# Mutations in a nanobody designed against dihydroneopterin aldolase

The target is dihydroneopterin aldolase from *Phenylobacterium* sp.

Target sequence: MTAPTSQPPLLEQRILVRTLRLEARIGIHPHEQDHPQVLIVDVEIETQPRRVTKLSETLNYEAVVQAARAIAGSGHIDLVETFADRLACACLDMPGAREVRVRVLKPAALQPDAEAAGVEIRVGLATP

Starting nanobody, numbered sequentially along the chain: QVQLVESGGGLVQAGGSLRLSCAASGNIYRVNIRGWYRQTPGSQRELVATIFSSRRSPAGNTNYVDSVKGRFTISGDNAKNTVYLQMSSLKPEDTAVYYCNLIQLFPGGGGAEDYWGQGTQVTVSS

Predicted complex (target, then binder):
């Protein structure tokens, strides 16, 4: 007979980064080659639910920001879809990650006609 | 802890070729960015080429600065923990110290880890 637990089960857990502003060299047009552009990035990572008691046991959102910055700094990327896919794949490879949603907006892309343009993707682990 | 050691630099005539190697010691996390950068005296290091690798793309996806496209090729040998830069059609403006870089993303679930080699000199004579 095991002792009863006093904690309700943790059913869902996500890591969130909202409205991350990054500078990235992105796009196929010649004027896009000369200057970095601002990207607005949102990341949601569904993780295996886990209660943690130590800072060393948690995956903090700072690691996600550092990954986004590293990918943005890795050279010119022709498409926002490519940036989104790289970031989503990197996040999905984190221990315990189950599903990742990434949204990337280019706020300058359609000015003055639109506030932003971009892509949103969702990637998950392959099912057998 | 990862250490990076570059090799393959030297003196070459314009139009010639060199292959740089960067060997990593220690474990490399599956999600990483490997790259080559170069620097001339008085300037900031500039990106030359990178490979982004993940579990879904272990061979990696490459990026190049415009000035080397079609002349330089970055590639990896995962069995040897080594990244290469094949340089061809070399020009005097390619003269620089070339540095190997490794960025590991989420090693152990933590933050990014950034490593640099000591550099190897490439000199292209006219």
């Amino acid at each position: 007979m095991t002792a009863p637990t006093s904690q309700p089960p943790l059913l869902e857990q996500r890591i969130l980064v909202r409205t991350l502003r990054l500078e990235a060299r992105i796009g196929i047009h010649p004027h896009e080659q000369d200057h970095p552009q601002v990207l607005i990035v949102d990341v949601e990572i569904e993780t295996q639910p886990r209660r943690v008691t130590k800072l060393s046991e948690t995956l903090n959102y700072e690691a996600v920001v550092q990954a986004a910055r590293a990918i943005a700094g890795s050279g010119h990327i022709d498409l926002v879809e490519t940036f989104a896919d790289r970031l989503a794949c990197a996040c999905l490879d984190m221990p315990g990650a189950r599903e990742v949603r990434v949204r990337v907006l280019k706020p300058a892309a359609l000015q003055p006609d639109a506030e932003a343009a971009g892509v949103e993707i969702r990637v998950g682990l392959a099912t057998p | 802890q990862v250490q990076l050691v570059e090799s393959g630099g030297g003196l070459v005539q314009a139009g010639g070729s060199l292959r740089l190697s960067c060997a990593a010691s220690g474990n490399i996390y599956r999600v990483n960015i490997r790259g080559w950068y170069r620097q001339t005296p008085g300037s900031q290091r500039e990106l030359v080429a990178t490979i982004f690798s993940s579990r879904r793309s272990p061979a990696g996806n490459t990026n190049y600065v415009d000035s080397v496209k079609g002349r330089f090729t970055i590639s990896g040998d995962n069995a040897k923990n080594t990244v290469y830069l094949q340089m061809s059609s070399l020009k005097p403006e390619d003269t620089a110290v070339y540095y190997c870089n490794l960025i590991q993303l989420f090693p152990g679930g933590g933050g990014a880890e950034d490593y640099w080699g000591q550099g190897t000199q490439v000199t292209v004579s006219s």

Every structure and binding outcome described here is a computational prediction rather than a measurement.

## I33->V/R55->Q/G111->N

The mutant I33->V/R55->Q/G111->N scores above the starting design. In CDR3, glycine 111 only grazes the target, whereas asparagine hydrogen-bonds to target N60 and rests against Q66. In CDR2, glutamine 55 keeps the backbone hydrogen bond to target D93 but loses the arginine's packing. In CDR1, valine 33 gives up the isoleucine's contacts with target A70 and I71 and hardly reaches S74. The new amide at 111 is a plausible source of the gain, although no mutation is isolated. All three are carried forward as the baseline, the best design so far.

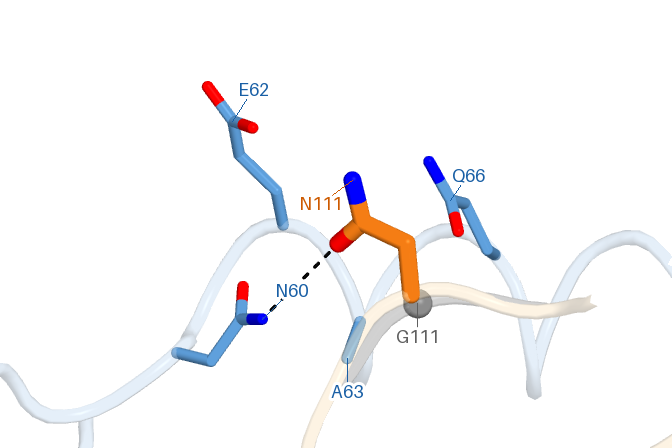
G111->N, with the old residue in gray, the new side chain in orange and target N60, E62, A63 and Q66 in blue. The close-ups each come from a single predicted structure, whose polar contacts are dashed; only those that persist from model to model count as bonds in the text.

## N111->R

N111->R is predicted to be very damaging. The arginine still lies against target Q66, but trades the hydrogen bond to N60 for a salt bridge with E62. An exposed ion pair may not repay the cost of desolvating and ordering a long side chain, so a short, neutral amide seems better suited here. The baseline keeps N111.

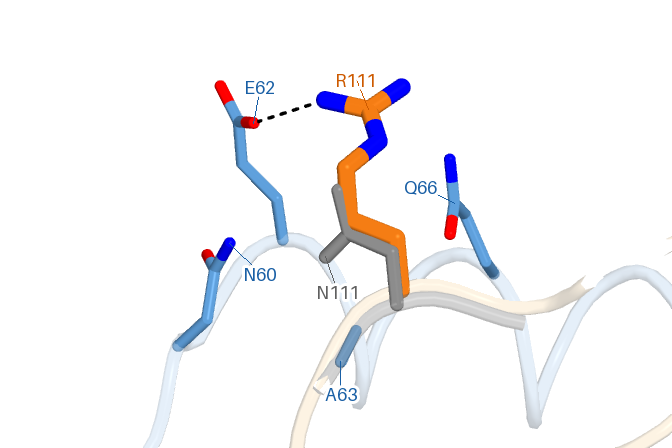
N111->R beside target N60, E62, A63 and Q66.

## Y29->D

With Y29->D in CDR1, the nanobody scores far below the baseline. The tyrosine hydrogen-bonds to the backbone of target D93, while aspartate finds no lasting contact, and neighboring binder R30 loses its own bond to that backbone. Repulsion from target D93 may contribute, as may a shift in the loop once the ring is gone.

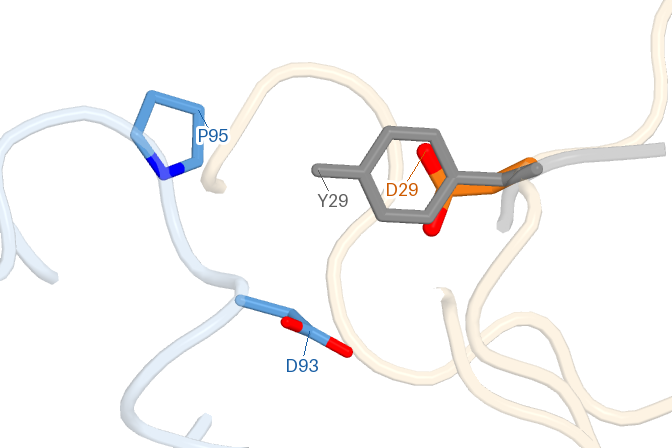
Y29->D near target D93 and P95.

## Y29->N/Q55->R/P58->E

The combination Y29->N/Q55->R/P58->E is predicted to be tolerated, scoring about level with the baseline. Binder residues 29 and 30 again lose their bonds to the target D93 backbone. Arginine 55 replaces the glutamine's backbone bond with packing and a salt bridge to D93. In CDR2, glutamate 58 brings a like charge near target D85, where proline has no regular contact. The salt bridge may offset the CDR1 losses, but the effects cannot be separated. The mutant is not adopted.

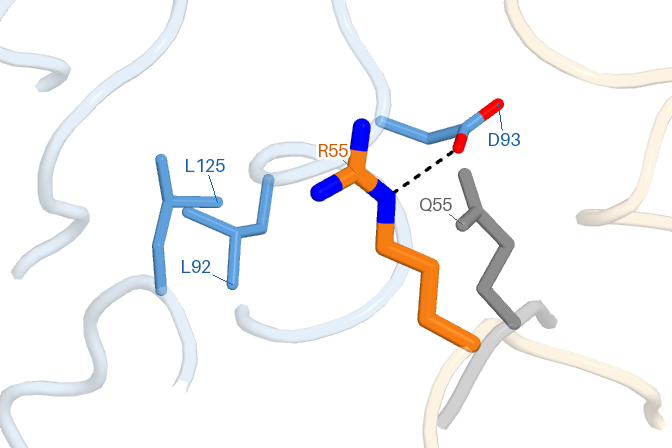
Q55->R with target L92, D93 and L125.

## Y29->K/R56->S/G109->D

Y29->K/R56->S/G109->D is predicted to destabilize the complex severely. In the baseline, binder Y29 bonds to the target D93 backbone, R56 in CDR2 brushes D93, and G109 in CDR3 skims target N60 and P95. The mutant cannot be placed reliably on the target, so its contacts are unknown and no single mutation can be blamed.

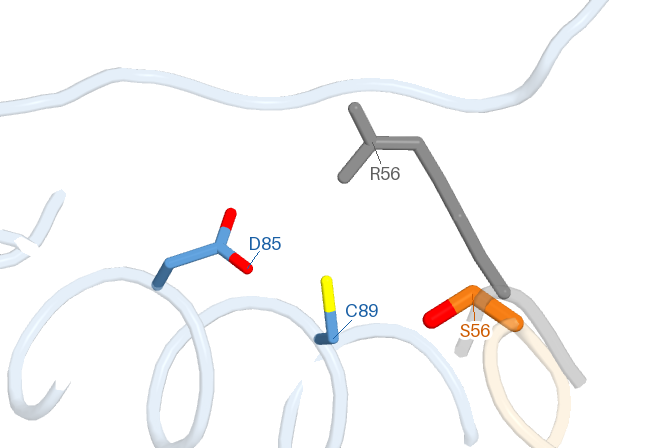
R56->S near target D85 and C89.

## Y29->S/Q55->R/N111->G

The mutant Y29->S/Q55->R/N111->G scores far below the baseline. Arginine 55 adds a salt bridge and packing with target D93 and a hydrogen bond to the L92 backbone, and binder N32 and F106 also reach D93. However, binder residues 29 and 30 lose their bonds to the D93 backbone, and V31 lifts away from target A90 and D93. Glycine 111 gives up target N60 and Q66 for a faint touch on L59. Extra contacts around D93 apparently cannot make up for losses in both CDR1 and CDR3.

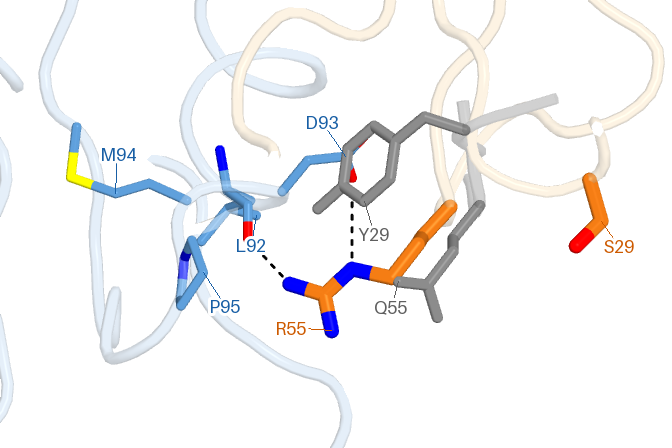
Q55->R and Y29->S around target L92, D93, M94 and P95.

## T50->L/P58->R/F106->I

Together, T50->L/P58->R/F106->I are predicted to be very harmful. In the baseline, T50 in CDR2 sits against target S74 and hydrogen-bonds to its backbone, while P58 has no persistent partner. F106 in CDR3 fills a hydrophobic pocket formed by target A63, V64, A67, A90, C91 and M94. Losing either the threonine hydroxyl or the aromatic ring could explain the result, but the mutant's modelled position is too uncertain to tell.

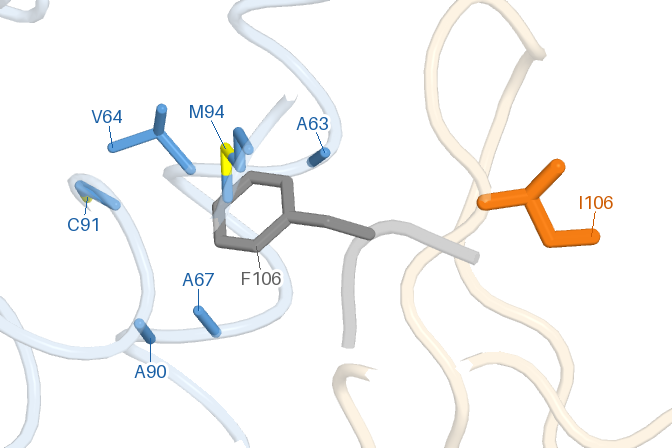
F106->I among target A63, V64, A67, A90, C91 and M94.

## F106->L

On its own, F106->L is predicted to destabilize the complex greatly. No dependable binding arrangement emerges, even though leucine is also hydrophobic. Phenylalanine spans two target helices, one bearing A63, V64 and A67 and the other A90 and C91. Their small side chains probably leave a space that a broad, flat ring fills better than a shorter, branched group.

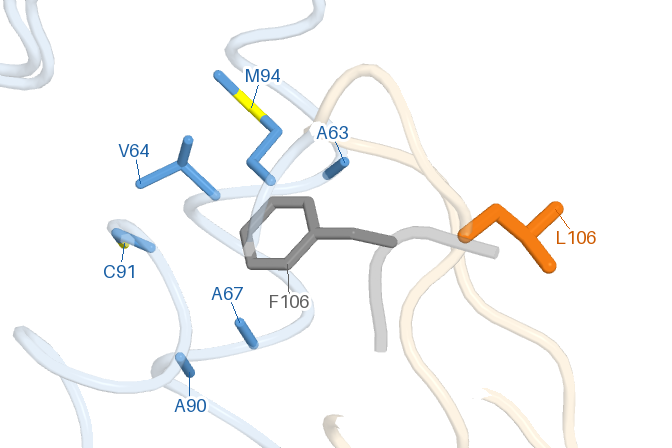
F106->L, laid onto the baseline pose, with target A63, V64, A67, A90, C91 and M94.

## L105->T

L105->T in CDR3 scores far below the baseline. The leucine covers target A67, right beside binder F106, whereas the threonine mutant has no trustworthy placement. Being shorter and partly polar, threonine presumably covers this nonpolar helix face poorly.

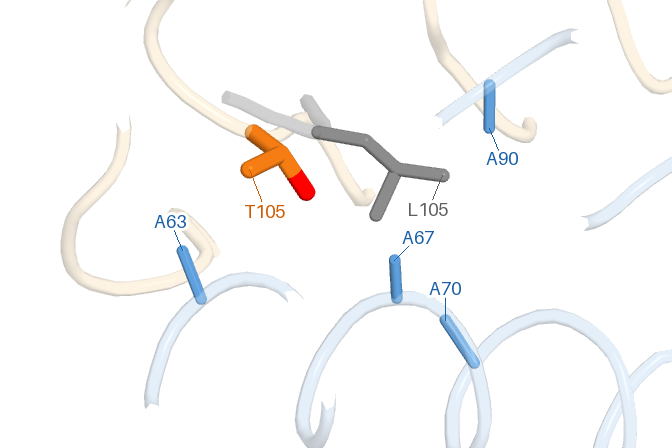
L105->T, superimposed on the baseline pose, with target A63, A67, A70 and A90.

## F52->W

F52->W in CDR2 is predicted to be highly damaging. Tryptophan touches the same target residues as phenylalanine: I71, R86 and A90. Elsewhere, binder R30 gains a salt bridge with target D93, but the hydrogen bonds from binder Q55 to D93 and from framework N63 to target R86 disappear. The larger ring may push these neighbors out of register.

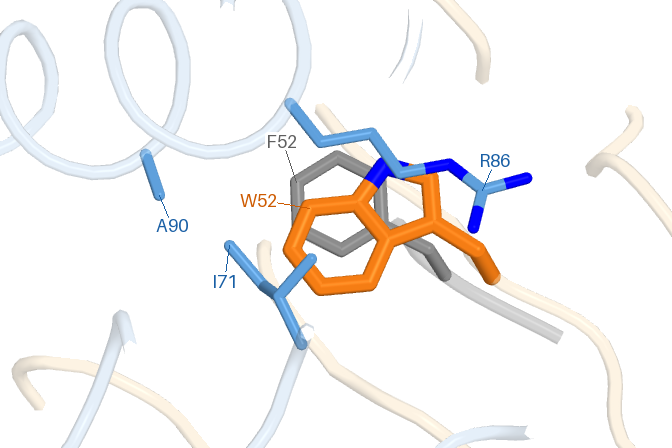
F52->W against target I71, R86 and A90.

## S54->Y/R56->S/P58->I

The CDR2 mutant S54->Y/R56->S/P58->I scores below the baseline. Tyrosine 54 settles on target C89, which serine only grazes, while serine 56 and isoleucine 58 have no stable contacts. Binder R30 gains a salt bridge with target D93, but Y29 and R30 both lose their bonds to its backbone, and binder F52 leaves target A90. These losses seem to outweigh the gains, though which mutation causes them is unresolved.

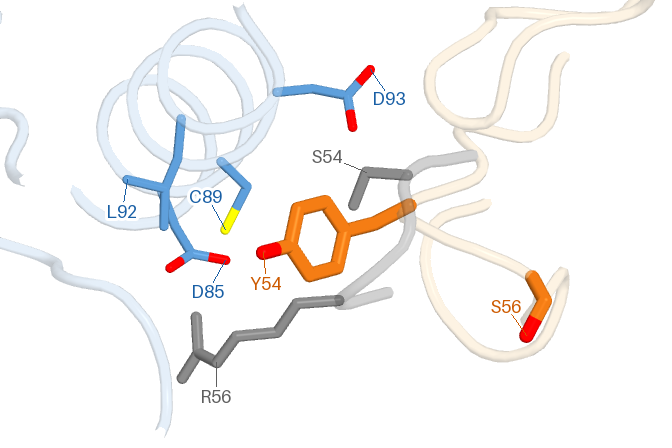
S54->Y and R56->S near target D85, C89, L92 and D93.

## Y29->L

Y29->L is predicted to be very harmful. Like aspartate, leucine loses the hydrogen bond to the target D93 backbone, and the bond from binder R30 goes with it. Because leucine is neutral, charge repulsion cannot explain both results. Tyrosine more likely helps position CDR1, although the tolerated combination containing Y29->N suggests that its role can be compensated.

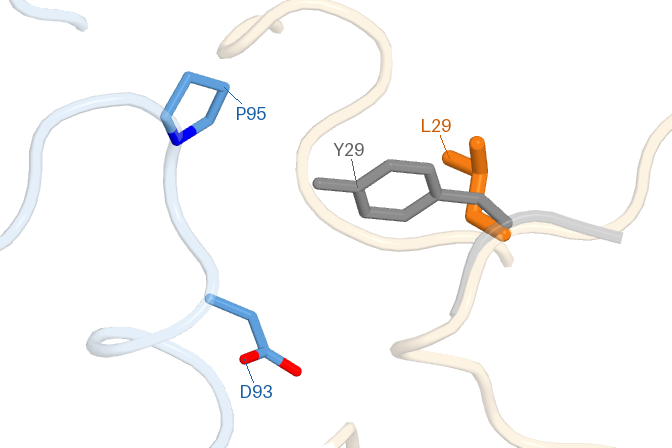
Y29->L near target D93 and P95.

## V31->A

V31->A in CDR1 is predicted to stabilize the complex. Alanine keeps the valine's contacts with target A90 and D93, while binder R30 now also leans on D93 and binder S54 on target C89. Removing two methyl groups may let CDR1 and CDR2 sit closer to this helix. The mutation joins the baseline.

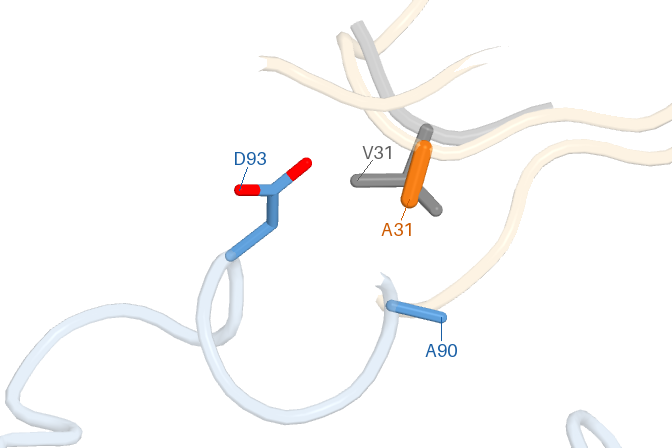
V31->A against target A90 and D93.

## Q55->R/G110->S/N111->G

Q55->R/G110->S/N111->G scores far below the updated baseline. Arginine 55 adds a salt bridge to target D93, and binder R56 bonds to the target G124 backbone. Residue 110 remains at the margin, while glycine 111 loses the bond to target N60 and the packing on Q66. Binder A31 also leaves target A90, and framework N63 releases target R86. The result fits an important role for binder N111 without isolating it.

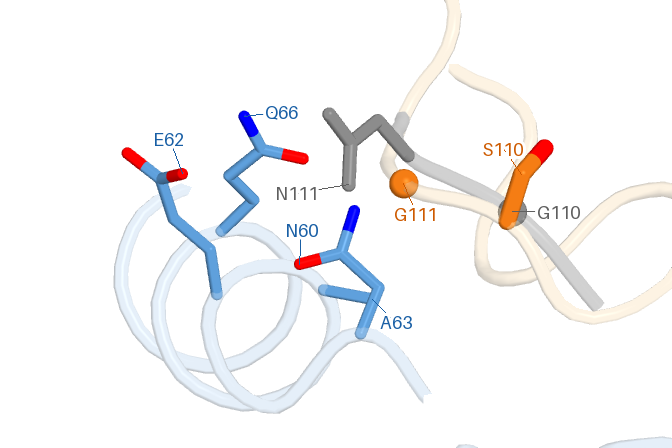
N111->G and G110->S beside target N60, E62, A63 and Q66.

## G109->P

G109->P in CDR3 is predicted to be harmful. Neither residue does much directly: glycine skims target N60, A63 and P95, and proline skims target S56. Yet binder A112 loses its backbone hydrogen bond to target Q66, and binder R30 loses both its bond and its packing with target D93. Proline's restricted backbone may reshape the loop and thereby shift the whole nanobody.

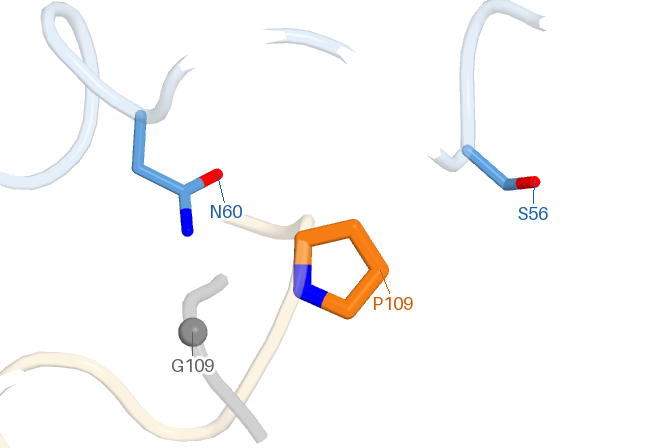
G109->P, with the baseline binder laid onto the mutant's pose, near target S56 and N60.

## L105->V/F106->M/A112->T

The CDR3 mutant L105->V/F106->M/A112->T is predicted to destabilize the complex sharply. In the baseline, L105 covers target A67 and I71, F106 occupies the pocket between the helices, and the A112 backbone bonds to target Q66. The mutant yields no reliable arrangement for comparison. The earlier single mutations make positions 105 and 106 the likely causes, while the effect of threonine 112 remains unknown.

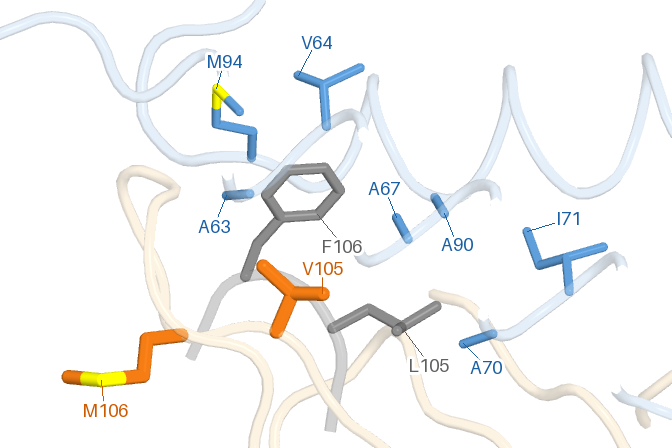
F106->M and L105->V, laid onto the baseline pose, with target A63, V64, A67, A70, I71, A90 and M94.

## S57->L

S57->L in CDR2 is predicted to be harmless, scoring about the same as the baseline. Serine has no consistent contact, whereas leucine lies against target R86 and C89. Binder S54 meanwhile leaves C89 and hydrogen-bonds to target D93, so the leucine may largely replace existing packing. The mutation is not carried forward.

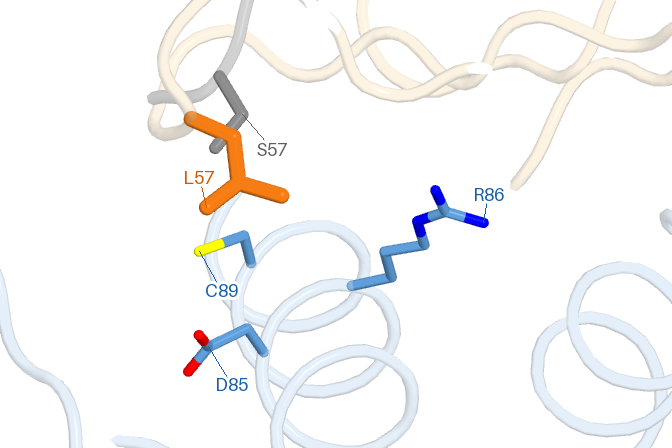
S57->L near target D85, R86 and C89.

## The final design: V31->A/I33->V/R55->Q/G111->N

The best design overall combines V31->A with I33->V/R55->Q/G111->N. It scores above the starting nanobody, and its interface is predicted with confidence.

Final sequence: QVQLVESGGGLVQAGGSLRLSCAASGNIYRANVRGWYRQTPGSQRELVATIFSSQRSPAGNTNYVDSVKGRFTISGDNAKNTVYLQMSSLKPEDTAVYYCNLIQLFPGGGNAEDYWGQGTQVTVSS

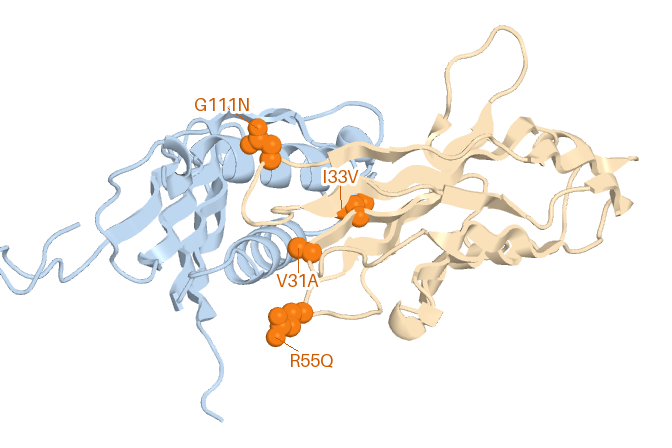
The final complex, with the target in pale blue, the binder in pale orange and the side chains that differ from the start as orange spheres.

## What the predictions favor against this target

The predictions favor a closely fitted hydrophobic core on the target's alanine-rich helices. The binder needs phenylalanine at 106 for the pocket between them, leucine at 105 over target A67 and I71, and phenylalanine at 52 against target I71, R86 and A90. At binder position 31, facing target A90 and D93, the small alanine is preferred to valine.

Around this core, the favored design relies on hydrogen bonds. A short amide at binder 111 reaches target N60, the A112 backbone holds target Q66, and binder R30 and Q55 engage target D93. Binder T50 and N63 bond to target S74, H76 and R86, though neither is tested alone. Tyrosine is worth keeping at binder 29, perhaps to support CDR1, even though it is not among the final design's main contacts.

The changes to avoid are smaller side chains at binder 105 or 106, a larger ring at 52, arginine at 111, proline at 109, and aspartate or leucine at 29. No mutant that adds a salt bridge scores above its baseline, so a new contact is best judged together with the hydrogen bonds and packing it is predicted to displace.